The surface this binder covers is mostly beta strand, with adjoining loops, and presents a mix of charged, polar and hydrophobic side chains. It belongs to a DUF3127 domain-containing protein from Prevotellaceae, and the design facing it is a 92-residue minibinder.

Target sequence: MIHIEGPIIKILPEKSGISQSGREWRERDVVIEHVTSLQYPKNIVVTFRGAQVDVVNQLGNGDAVGCDISIDTREWQGRWFNAVTGYNLMKLK

Starting binder: GGVRIKKRHRRIYARMARMLKALYEDPKAEKEFKRFLKEAKDELEVEAVWLEEDGRLNFIVNGKQLSIDLIEYRGDAERAVLLIARIVEANQ

The two are predicted to dock like this:
């Protein structure tokens, strides 16, 4: 996994659904400025799931955070897209 | 599970299974599937339904956004639609 840090730019609305096994799941996307630069800032959208959503729900825009990310790729109808999942989310001091 | 499907919704779920089967078999069916979703919105009496570019099918039911990942059900349109019916009917 890759470690990233930076301020939260935006927290997106919580989503939910049901898995193939019938278990309910929760997720919440967070936009993090993981490269802070006056000239070339870089943002990444990270998806937090399950218990990590409860951590996200205690945070706000502008909070400095750290987390580990896993990057995977998915295909739908010939289109390829990356999916970024976050773990070990914590507020930085 | 234990969720009853409203009789007036059964026909649209059956159509959805046929339309989704066609979509799994041919990406060119996506435009027709999206047109069908406009009809499905009204027939299922939901606030919104749309297919995202990444294969997530979303519904707004009583103010709640519910999603199903069509990639997880590739090749099994009937199973996908049964799950869709469960989440829509359970939230109405």

Every structure and binding outcome here is a computational estimate, and none has been measured. Each edit changes the binder and is judged against the running best, initially the starting design.

## Round 1: Tyr24Phe

We begin with Tyr24Phe, and predicted binding is unchanged. Either ring, projecting from the binder's first helix, rests against target Trp76, so the hydroxyl seems dispensable in this setting. We keep the starting design.

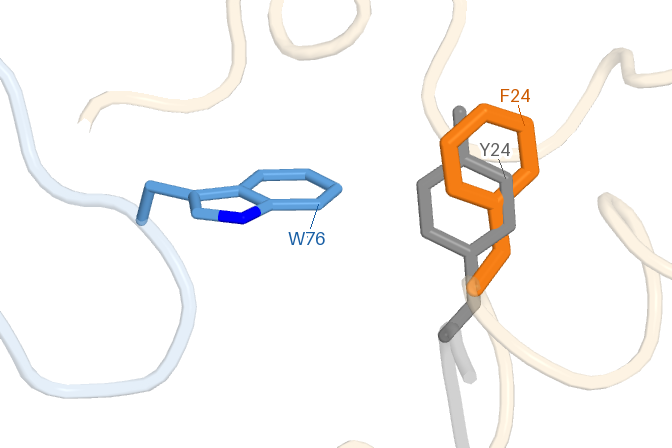
Tyr24Phe beside target Trp76, with the old side chain gray, the new one orange and the target blue. These views use one predicted model apiece and draw its polar contacts as dashes; the discussion ignores those that don't recur across predictions.

## Round 2: Ala22Asp

Ala22Asp scores about the same and is set aside. Neither residue at this first-helix position makes lasting contact with the target, which may be why the added charge matters little.

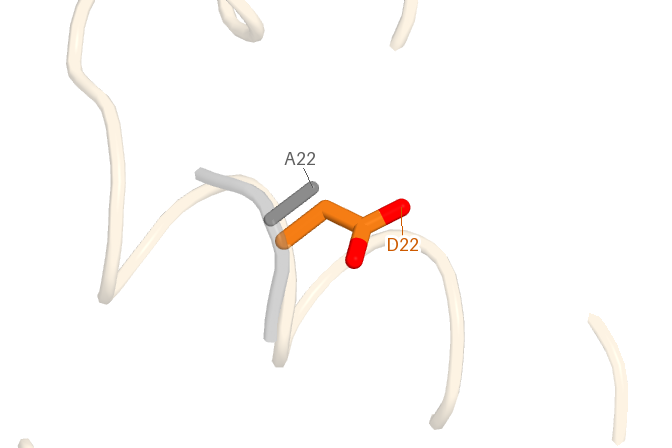
Ala22Asp, with no target residue near enough to draw.

## Round 3: Glu72Thr

With Glu72Thr, predicted affinity holds level. This loop residue hydrogen-bonds to target Gln20 through its backbone, which threonine can do too. Threonine also leans against Gln20, without evident benefit, so glutamate stays.

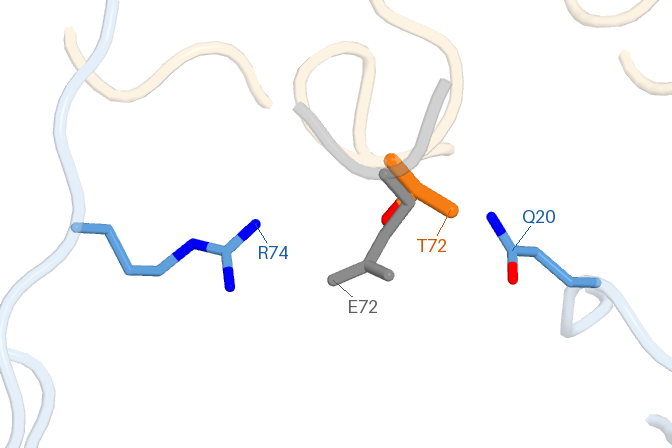
Glu72Thr with target Gln20 and Arg74.

## Round 4: Asp69Phe

Asp69Phe leaves predicted binding much as it was and is not kept. On the binder's third strand, a salt bridge to target Arg74 gives way to ring packing. Binder Asp54 meanwhile forms its own bridge to that arginine, perhaps compensating.

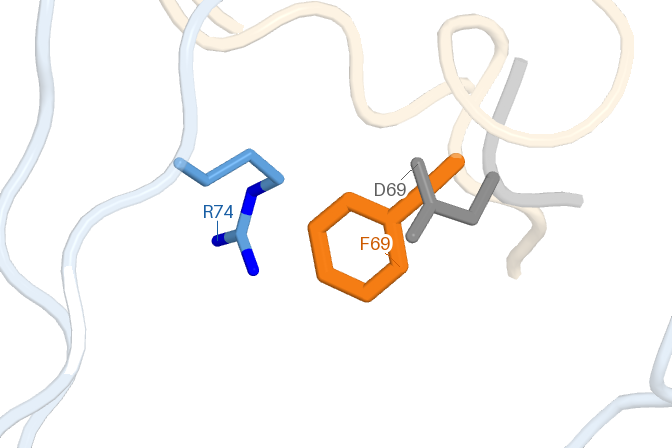
Asp69Phe beside target Arg74.

## Round 5: Arg79Asn

Arg79Asn makes no real difference to the score. In the binder's third helix, arginine reaches target Gln20, while the shorter asparagine finds no stable partner. Binder Glu72 gains a hydrogen bond to the Gln20 backbone, possibly offsetting the loss. Arginine stays.

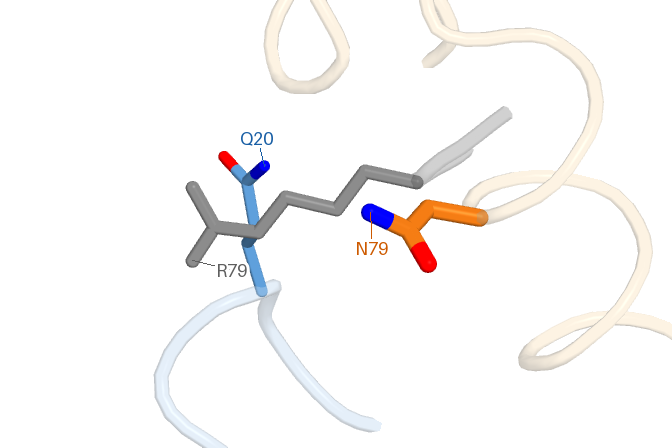
Arg79Asn near target Gln20.

## Round 6: Ile71Val

With Ile71Val, predicted affinity rises, and this becomes the running best. Both loop residues nestle against target Arg74 and Trp76, so their own contacts do not explain the gain. The smaller valine may let its neighbors settle differently: binder Asp54 gains a salt bridge and a backbone hydrogen bond to target Arg74, and binder Glu72 meets target Ser19, although other polar contacts disappear.

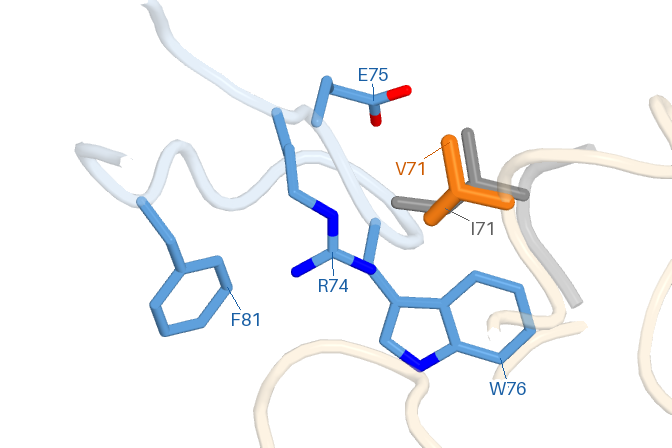
Ile71Val among target Arg74, Glu75, Trp76 and Phe81.

## Round 7: Ser67Gln

Ser67Gln is superior by the score and joins Ile71Val in the running best. This third-strand position still pairs its backbone with target Ser16 and lies against target Trp25. The longer glutamine also reaches target Lys15, plausibly covering more surface along the paired strands.

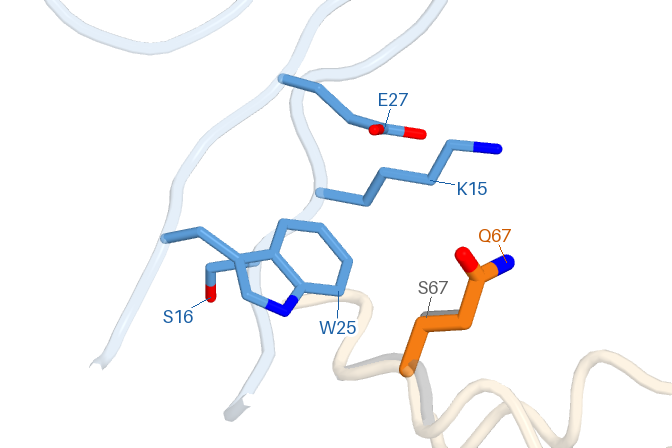
Ser67Gln with target Lys15, Ser16, Trp25 and Glu27.

## Round 8: Ile68Trp

Predicted affinity falls sharply with Ile68Trp, so isoleucine stays. It sits on the third strand against target Ile18, whereas tryptophan meets target Gln20 and the binder moves. Binder Gln65 switches its backbone pairing from target Ser16 to Ile18, suggesting that the bulky ring pushes the strands out of register.

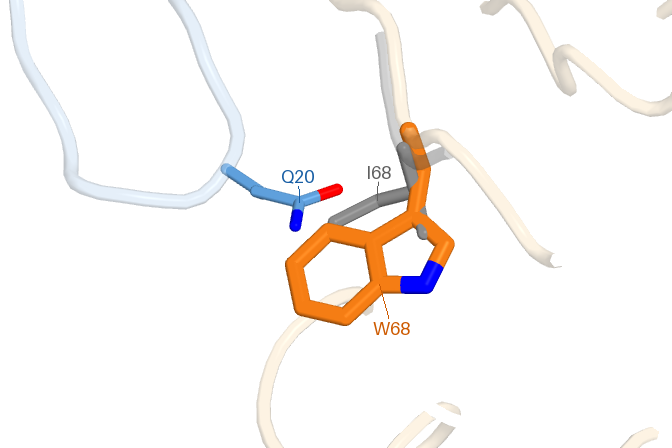
Ile68Trp near target Gln20, with the old binder overlaid on the new pose.

## Round 9: Asp54Gln

Asp54Gln reduces predicted binding and is dropped. Glutamine preserves this loop's backbone hydrogen bond to target Arg74 and its contact with target Phe81. Being neutral, however, it cannot keep the salt bridge to that arginine, a likely source of the loss.

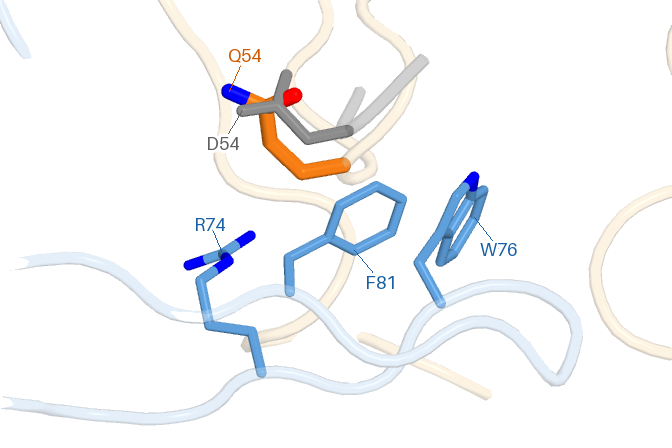
Asp54Gln with target Arg74, Trp76 and Phe81.

## Round 10: Arg79Thr

Arg79Thr is inferior by the score, and we keep arginine. In the running best, binder Arg79 hydrogen-bonds to the backbone of target Gln20, and threonine loses that link. When asparagine was tolerated here, the arginine only rested against Gln20, so there may now be more to lose.

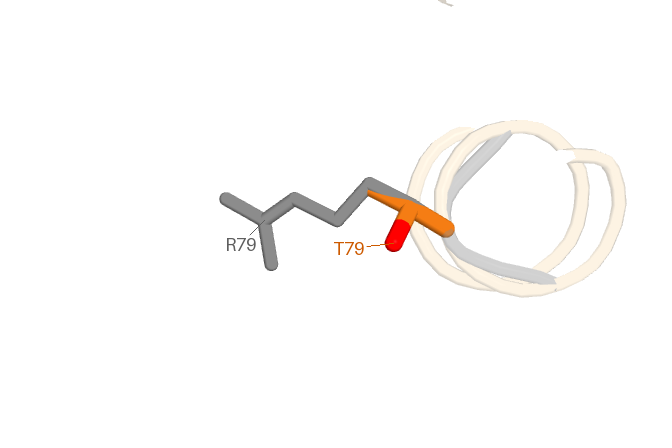
Arg79Thr, with the old binder overlaid on the new pose and no target residue near enough to draw.

## Round 11: Arg56Trp

With Arg56Trp, predicted affinity falls, and the edit is discarded. Binder Arg56, on the second strand, lies near target Arg49 and Arg74, so removing its charge should ease repulsion. Tryptophan still touches target Arg74, but the binder shifts, losing its Asp54 salt bridge and the pairing of its Gln65 with target Ser16. Those losses may outweigh any relief.

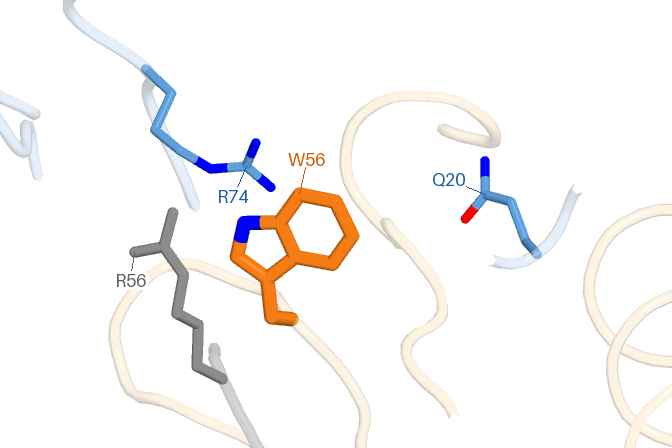
Arg56Trp with target Gln20 and Arg74.

## Round 12: Leu66Phe

Leu66Phe lowers predicted affinity and is not carried forward. The third-strand leucine only grazes target Ser16, while phenylalanine presses against target Ile18. The binder repositions and its Gln65 lets go of target Lys15 and Ser16, so the new contact seems to come at the cost of strand pairing.

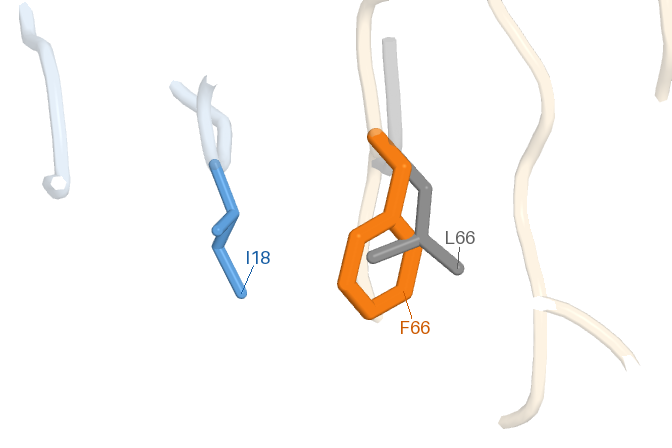
Leu66Phe beside target Ile18, with the old binder overlaid on the new pose.

## Round 13: Glu72Arg

Predicted binding is greatly reduced by Glu72Arg, so glutamate remains. It fits against target Ser19 and Gln20 and hydrogen-bonds to the latter's backbone. Arginine merely brushes Gln20, and the binder is displaced. Since threonine was tolerated earlier, length or positive charge may be the trouble.

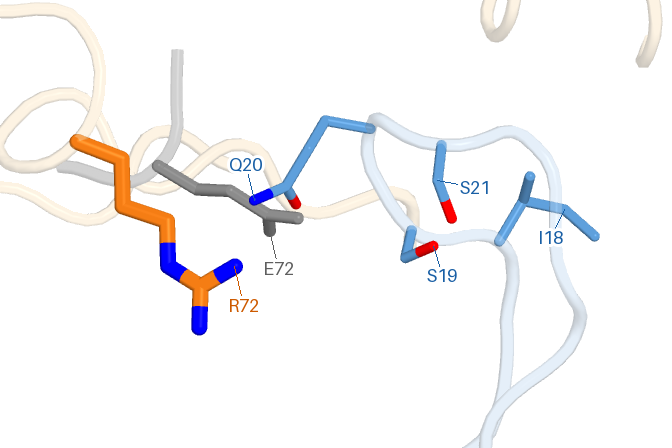
Glu72Arg with target Ile18, Ser19, Gln20 and Ser21.

## Round 14: Asp54Tyr

Asp54Tyr is far inferior by the score and is rejected. The ring retains contact with target Phe81, but both the salt bridge and the backbone hydrogen bond to target Arg74 vanish as the binder moves. Aromatic packing appears a poor substitute for that polar anchor.

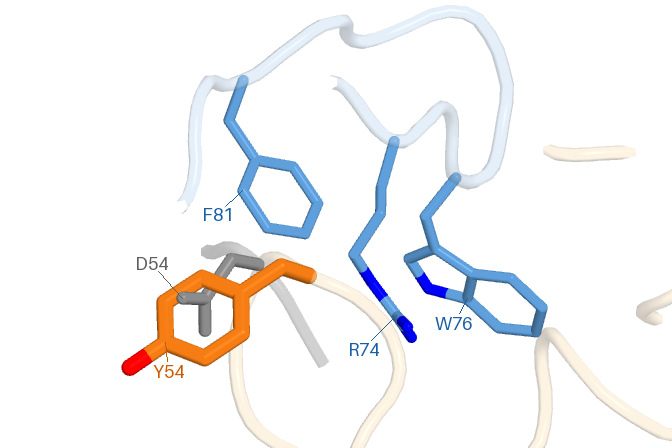
Asp54Tyr with target Arg74, Trp76 and Phe81.

## Round 15: Tyr24Phe

Tyr24Phe, now made alongside Ile71Val+Ser67Gln, reduces predicted binding, so tyrosine stays. Both rings still meet target Trp76. Contacts change around binder Glu72, which leaves target Ser19, but they offer no clear explanation. An edit that is neutral in one design can carry a cost in another.

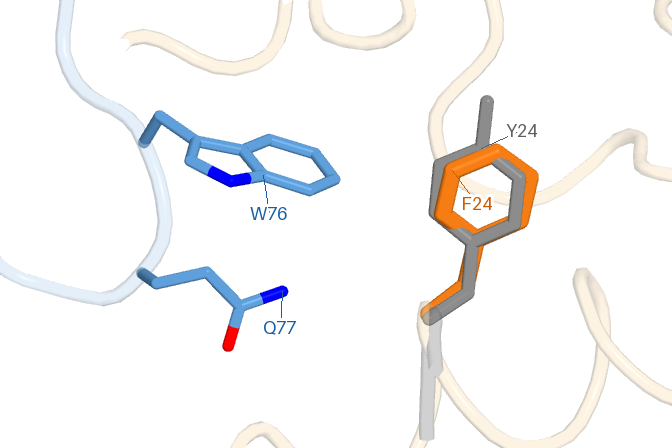
Tyr24Phe beside target Trp76 and Gln77.

## Round 16: Asp54Trp

Predicted affinity falls with Asp54Trp, and we keep aspartate. Like glutamine, tryptophan holds on to target Phe81 and the backbone hydrogen bond to target Arg74, perhaps explaining why both fare less badly than tyrosine. All three forfeit the salt bridge.

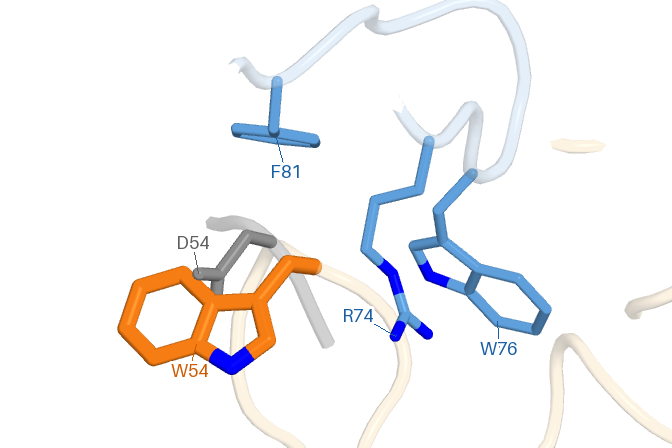
Asp54Trp with target Arg74, Trp76 and Phe81.

## Round 17: Gly55Phe

Gly55Phe brings a steep fall in predicted affinity and is dropped. The second-strand glycine hardly reaches target Arg74 and Trp76, whereas phenylalanine lodges against target Trp76, Arg79 and Phe81. Yet binder Leu70 loses target Trp76, and binder Glu53 loses its salt bridge to target Arg79. The ring probably crowds out useful contacts.

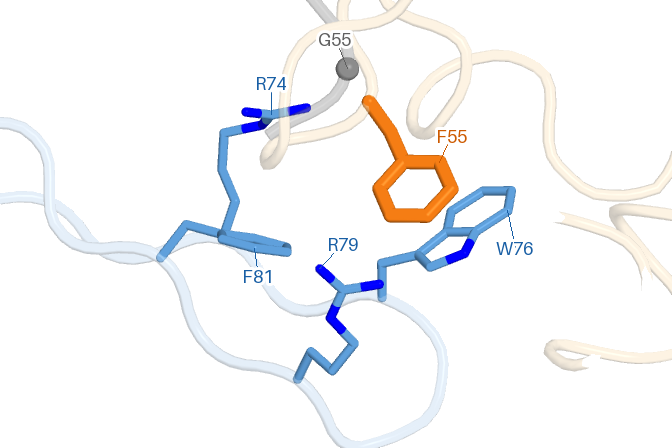
Gly55Phe among target Arg74, Trp76, Arg79 and Phe81.

## Round 18: Gln65Ile

Gln65Ile improves predicted binding and enters the running best. This third-strand position keeps its backbone pairing with target Ser16 and its contact with target Lys15, and now touches target Pro13 too. Isoleucine is hydrophobic and favors strands, which plausibly suits both the proline ring and the pairing.

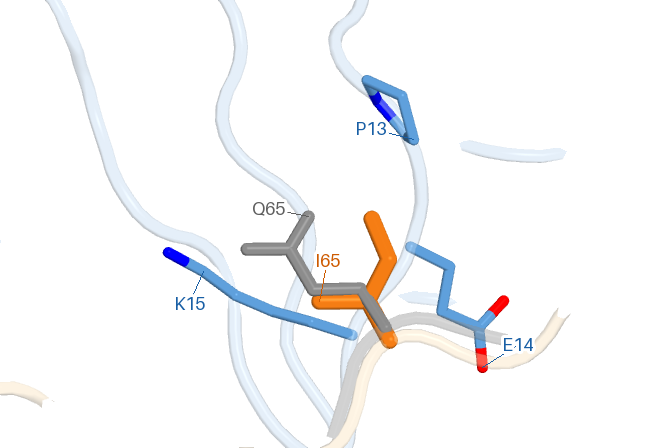
Gln65Ile with target Pro13, Glu14 and Lys15.

## Round 19: Tyr73Ala

With Tyr73Ala, predicted binding is much reduced, so tyrosine stays. Its ring extends from a loop to lie against target Gln20, a contact alanine cannot sustain. Binder Leu83 also loses target Ile18 and Gln20, suggesting that the ring supports a wider patch.

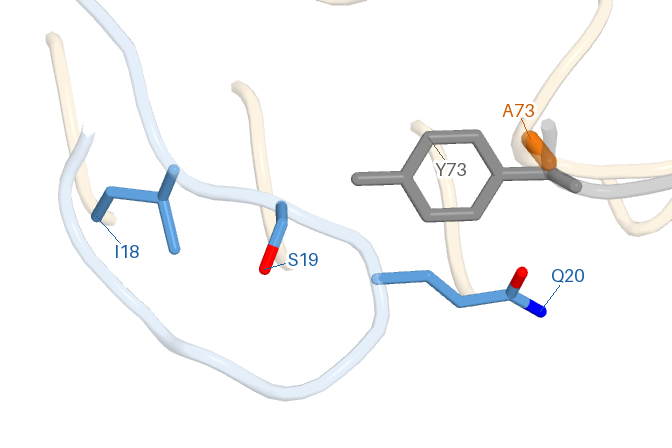
Tyr73Ala with target Ile18, Ser19 and Gln20.

## What this target wants

The best design overall is Gln65Ile+Ser67Gln+Ile71Val. It is far superior to the start by the score, and its interface is predicted with confidence.

Final binder: GGVRIKKRHRRIYARMARMLKALYEDPKAEKEFKRFLKEAKDELEVEAVWLEEDGRLNFIVNGKILQIDLVEYRGDAERAVLLIARIVEANQ

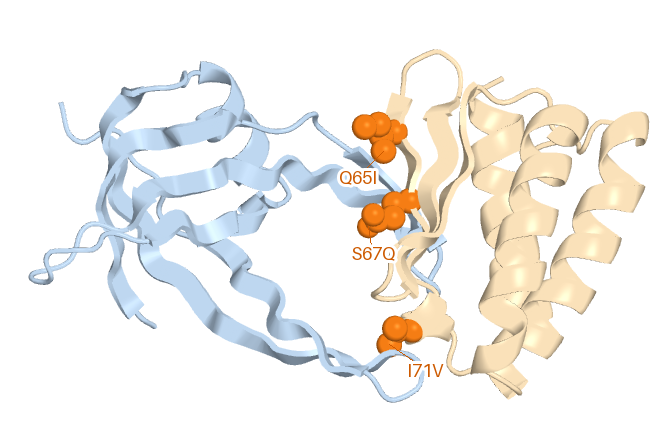
The final complex, with the target pale blue, the binder pale orange and side chains that differ from the start as orange spheres.

The predictions favor a binder strand that pairs with the backbone of target Ser16, carrying a hydrophobic isoleucine at position 65 against target Pro13 and Lys15, and glutamine at 67 against target Trp25.

Around target Arg74 and Trp76, they favor a negatively charged aspartate at binder position 54, a compact valine at 71 and tyrosine at 24. Along the target stretch from Ile18 to Gln20, they favor keeping the binder's aromatic Tyr73, together with Glu72 and Arg79, whose side chains hydrogen-bond to the target backbone.

They argue against large rings at binder positions 54, 55, 56, 66 and 68, against arginine at 72, and against trimming 73 to alanine. On this surface, predicted binding benefits from modest changes that preserve the strand pairing, while added aromatic bulk tends to dislodge contacts the binder already has.